# Shaping a nanobody against a VbhA domain protein

The target is an antitoxin VbhA domain-containing protein from Rhizobiaceae, and the binder is a 124-residue nanobody.

Target sequence: MSWKSKVIGCFGNVDSSSRTLDEGNARDLILEAKIAGASFEELEREMVWNLYRKGATREQMDKQIDHARRLWSPS

Starting nanobody: QVQLVESGGGLVQPGGSLRLSCVASGFTSSSVSSLYMGWFRQAPGKEREGLSLIDVRGNGDTSYSDSVKGRFTISRDNAKNTVYLQMNSLKPEDTAVYYCVAILWYRGRYYLYWGQGTQVTVSS

The target site is mostly helical. It combines nonpolar and aromatic residues (V48, W49, Y52, M61, I65) with acids (E44, D62, D66) and arginines (R45, R53, R58, R69). Numbering runs sequentially along each chain, without an antibody scheme.

Every structure and binding effect described here is computed, not measured. Each step mutates the best design so far, called the reference. The first reference is the starting nanobody, which has no reliable predicted pose on the target.

## Step 1: S34N+L53M+I103Y+W105E

The predicted binding call for S34N+L53M+I103Y+W105E is a loss. These mutations span all three CDR loops, enlarging position 103 and replacing the aromatic ring at 105 with an acid. Neither design docks convincingly, so contacts cannot explain the result. The reference stays.

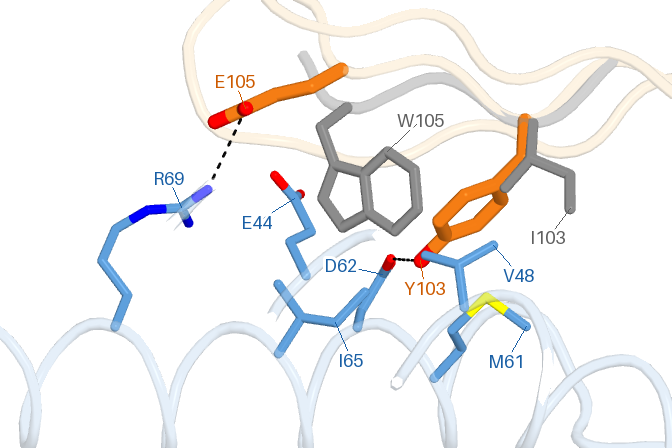
I103Y and W105E near target E44, V48, M61 and R69, with the old binder laid onto the new pose, old side chains gray, new ones orange and target residues blue. Only one of the repeated predictions is pictured each time, with dashes for its possible hydrogen bonds; the text counts only contacts that most of the models share.

## Step 2: S34D+L53A+Y110D+L112R

The S34D+L53A+Y110D+L112R variant loses predicted affinity. It adds an acid to CDR1, trims a CDR2 leucine, and trades two bulky CDR3 residues for charged ones. There is still no dependable pose to interpret, and the set is dropped.

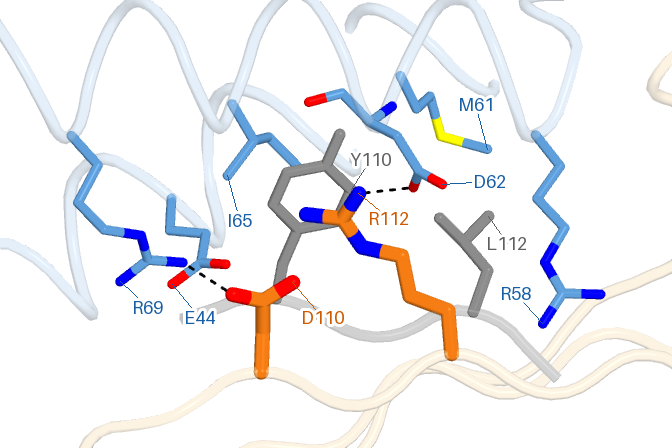
Y110D and L112R near target R58, M61, D62 and I65, with the old binder laid onto the new pose.

## Step 3: W105K

Checked in silico, W105K looks like an upgrade. A credible pose appears, in which the new CDR3 lysine forms a salt bridge with target E44. It also lies near target R69, a like charge, but the attraction plausibly outweighs that repulsion. W105K is carried forward.

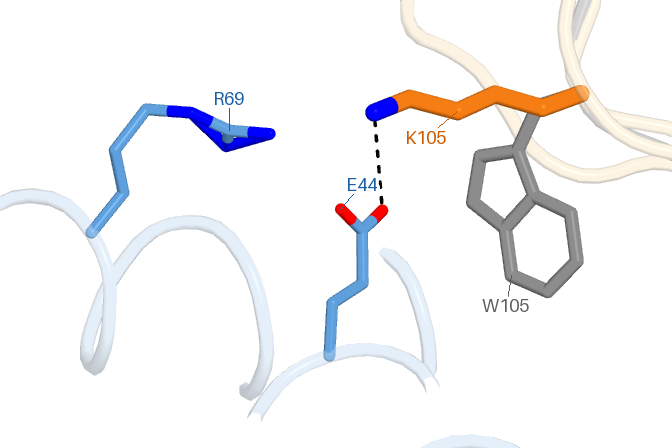
W105K beside target E44 and R69, with the old binder laid onto the new pose.

## Step 4: N59G

Computed against the reference, N59G is flat for binding. In CDR2, N59 only grazes target R45, and glycine makes no lasting contact. So light a touch apparently contributes little. The reference keeps N59.

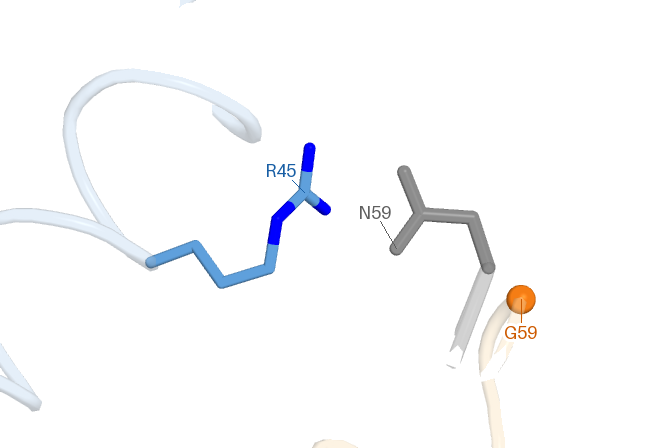
N59G near target R45.

## Step 5: I103V

Carrying I103V, the binder is predicted to bind more strongly than the reference. In CDR3, I103 rests against target V48 and Y52, whereas valine, one carbon smaller, meets Y52 and M61. Binder R109 also gains a salt bridge with target D66, suggesting that the smaller side chain lets the loop settle differently. I103V joins the reference.

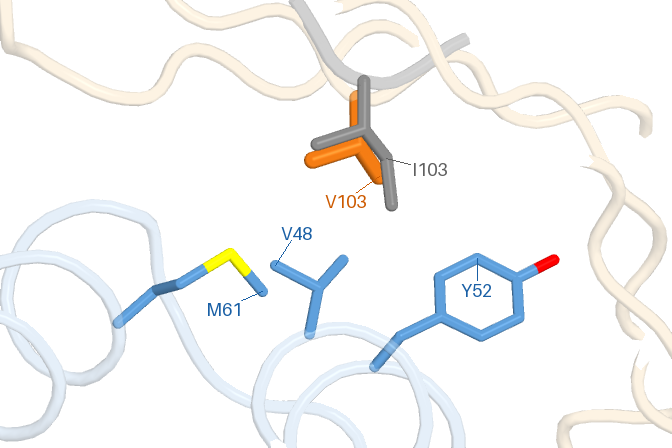
I103V among target V48, Y52 and M61.

## Step 6: Y36K+G38I+N59Y+R109H

The computed call for Y36K+G38I+N59Y+R109H is a large loss. In the reference, Y36 in CDR1 lies against target R45 and V48, while R109 in CDR3 contacts target D62 and pairs with D66. Binder G38 and N59 skim target Y52 and R45, respectively.

The variant has no reliable pose and is discarded. A lysine facing arginine, crowding at position 38 or the loss of the salt bridge could each contribute, but this step cannot separate them.

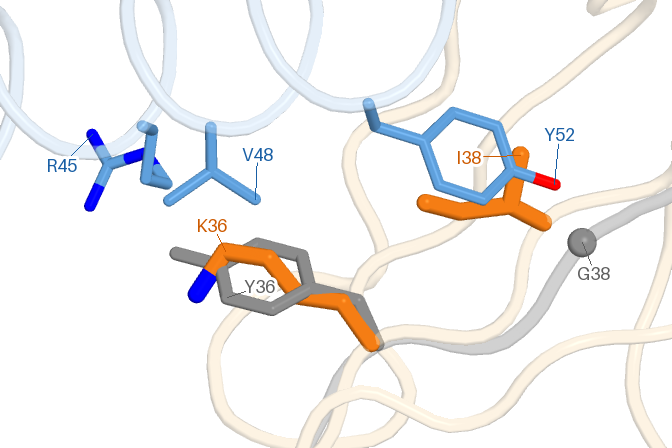
Y36K and G38I near target R45, V48 and Y52, with the variant laid onto the earlier pose.

## Step 7: V56L+R57L+N59G+K105G

The V56L+R57L+N59G+K105G variant loses much of its predicted affinity and can no longer be placed with confidence. In the reference, V56 and R57 of CDR2 have no stable target contacts, and N59 only brushes target R45. Since N59G alone is neutral in step 4, suspicion falls on K105G, which removes the charge paired with target E44, although that mutation is not isolated. The reference stands.

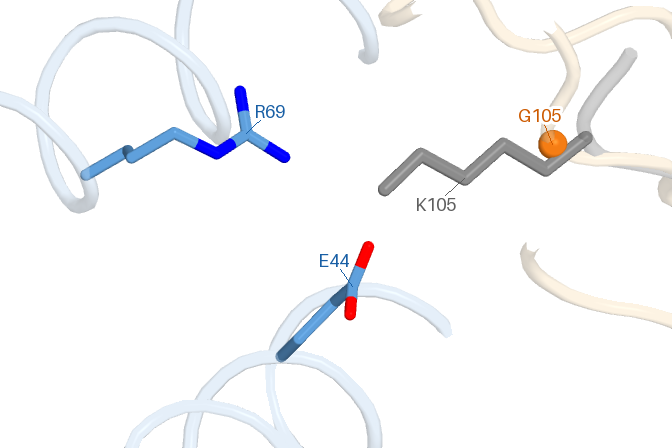
K105G near target E44 and R69.

## Step 8: S33D

In silico, S33D looks like a wash. Neither serine nor aspartate at this CDR1 position holds a contact with the target, so the added charge seems to have no partner. The reference is unchanged.

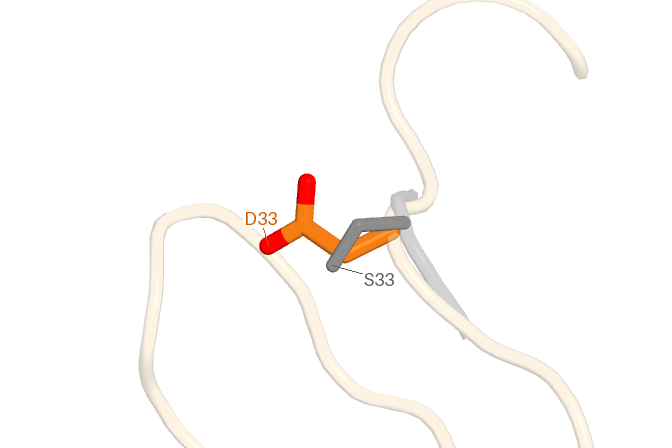
S33D, with no target residue close enough to draw.

## Step 9: V32L+S33D+D55E+D61Y

Computed against the reference, V32L+S33D+D55E+D61Y is positive for binding. The two CDR1 positions make no persistent contact before or after. In CDR2, D55 packs against target R45, while E55 only grazes it. Binder D61 gives up a salt bridge with that arginine, and Y61 packs against it instead.

An aromatic ring can suit arginine's long chain and flat charged end, which may explain the gain, but no single mutation can take the credit. All four are carried forward.

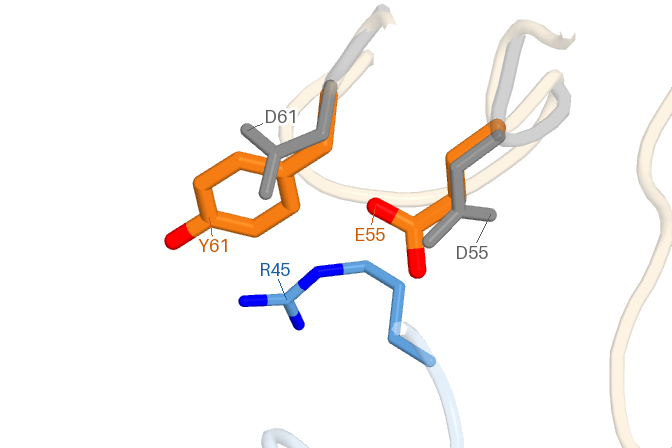
D61Y and D55E beside target R45.

## Step 10: R57L

With R57L, the binder's modelled interaction matches that of the reference. Neither side chain at this CDR2 position engages the target steadily, which also makes R57L an unlikely sole cause of the loss in step 7. R57 stays.

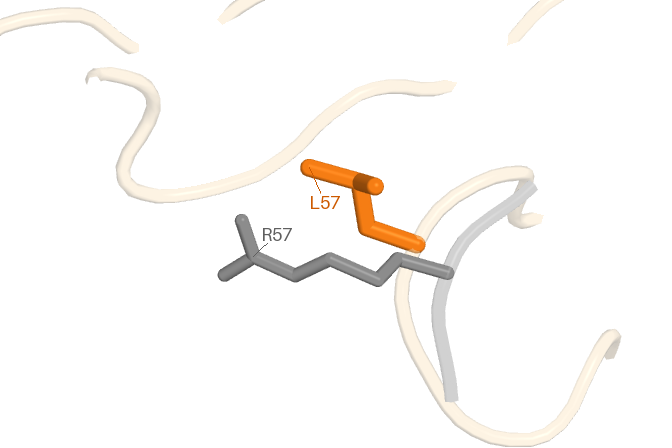
R57L, with no target residue within drawing distance.

## Step 11: G108A

The predicted call for G108A is no change. Both glycine and alanine at this CDR3 position just brush target D62, so the extra methyl group seems tolerated without adding useful packing. G108 is retained.

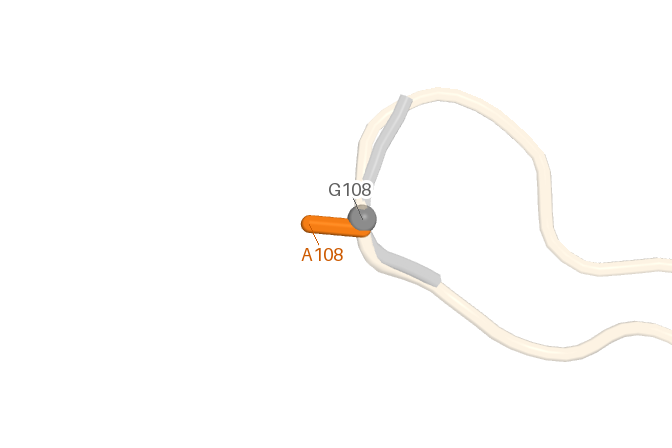
G108A, with no target residue near enough to show.

## Step 12: V103I

The V103I variant loses predicted affinity. Isoleucine shifts the packing from target Y52 and M61 back to V48 and Y52. Two framework contacts also disappear: binder F40 against target R53, and the backbone hydrogen bond linking binder S52 to target Y52. Together with step 5, this suggests that one extra carbon can alter how the wider interface sits. V103 stays.

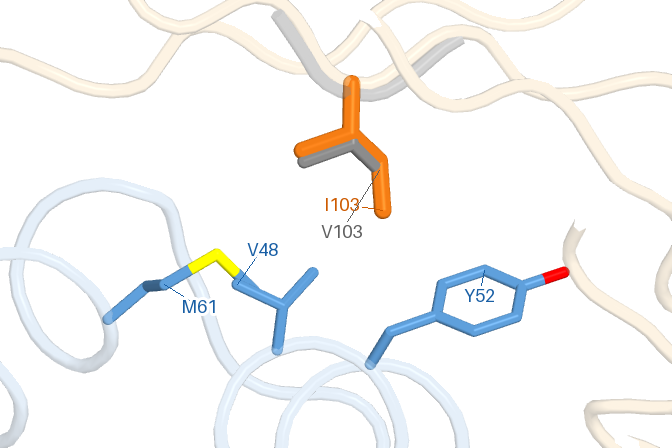
V103I among target V48, Y52 and M61.

## Step 13: L112F

Checked in silico, L112F comes out about even. In CDR3, L112 leans on target R58, and phenylalanine keeps that contact while also reaching target M61. An added contact evidently need not improve a design. The reference keeps leucine.

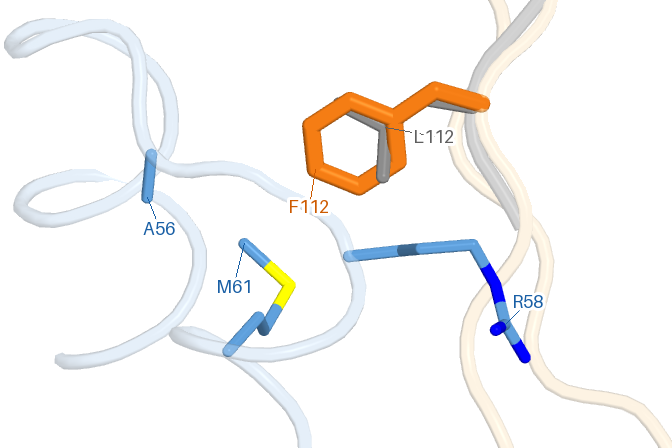
L112F near target A56, R58 and M61.

## Step 14: K105Y

Computed against the reference, K105Y is negative for binding. Tyrosine replaces the like-charge encounter with target R69 by a hydrogen bond, but forfeits the salt bridge to target E44. Nearby, binder Y110 gains packing on target D62, while binder Y111 loses its packing on target R58. The charge pair seems worth more than its replacements, and K105 stays.

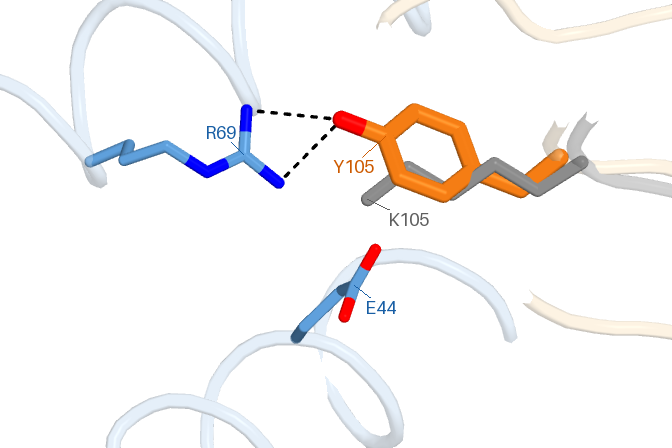
K105Y beside target E44 and R69.

## Step 15: T28S+E55T+Y61D+L112Y

Carrying T28S+E55T+Y61D+L112Y, the binder is expected to bind more weakly than the reference. Position 28 still has no regular contact, and position 55 still grazes target R45. D61 packs against R45 in place of the ring, without recovering its earlier salt bridge. Y112 keeps the contact with target R58, reaches M61 and hydrogen-bonds to the backbone of A56.

However, binder F40 and Y111 lose their packing on target R53 and R58, respectively. These losses may outweigh the additions, though the responsible mutation is unknown. The set is dropped.

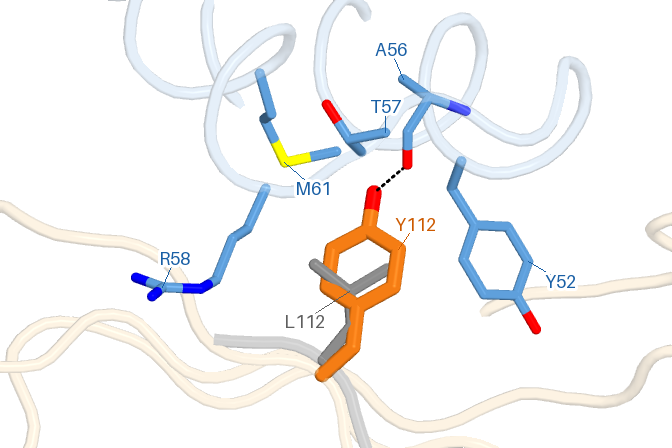
L112Y near target Y52, A56, R58 and M61.

## Step 16: Y36F+E55D+Y61A+L112E

The computed call for Y36F+E55D+Y61A+L112E is a large loss, and no trustworthy pose remains. Y36F takes the hydroxyl from a ring lying on target R45 and V48, and Y61A removes the other ring on R45. E55D restores the starting residue beside that arginine, while L112E puts a charge where leucine packs on target R58. Lost packing is a plausible cause, but the effects are entangled. The reference stands.

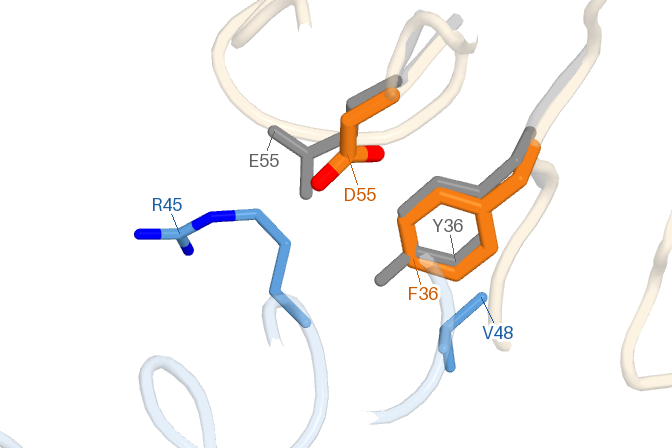
Y36F and E55D near target R45 and V48, with the variant laid onto the earlier pose.

## The resulting design

The best design is the reference from step 9, carrying V32L+S33D+D55E+D61Y+I103V+W105K. It is predicted to bind far better than the start, with moderate confidence in its interface.

Final sequence: QVQLVESGGGLVQPGGSLRLSCVASGFTSSSLDSLYMGWFRQAPGKEREGLSLIEVRGNGYTSYSDSVKGRFTISRDNAKNTVYLQMNSLKPEDTAVYYCVAVLKYRGRYYLYWGQGTQVTVSS

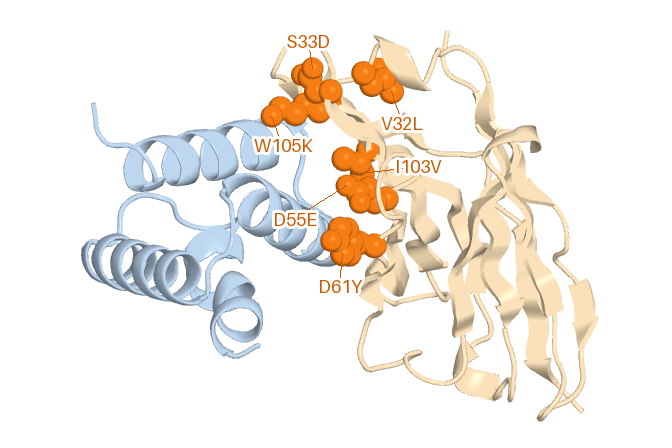
The final complex, with the target pale blue, the binder pale orange and side chains that differ from the start as orange spheres.

## What this target wants

The clearest preferences lie in CDR3. The predictions favor lysine at 105, paired with target E44, over tryptophan or tyrosine. At 103 they favor compact valine, against target Y52 and M61, over isoleucine. In the model, binder R109 supplies a positive charge for target D66, while binder Y110 hydrogen-bonds to target E44 and covers V48, M61 and I65. Binder Y111 and L112 lie on target R58, with phenylalanine serving about equally at 112.

Outside CDR3, the favored design sets tyrosines 36 and 61 against target R45, although the evidence for both comes from combined mutations. Binder W39, F40, S52, L53 and S63, joined by V101 of CDR3, engage the target's W49, Y52 and R53 patch through packing and backbone hydrogen bonds. None of these is tested alone.

The predictions argue against removing the charge at 105, enlarging 103, or replacing several contact residues at once. Single mutations at the peripheral positions 33, 57, 59 and 108 leave predicted binding about where it is.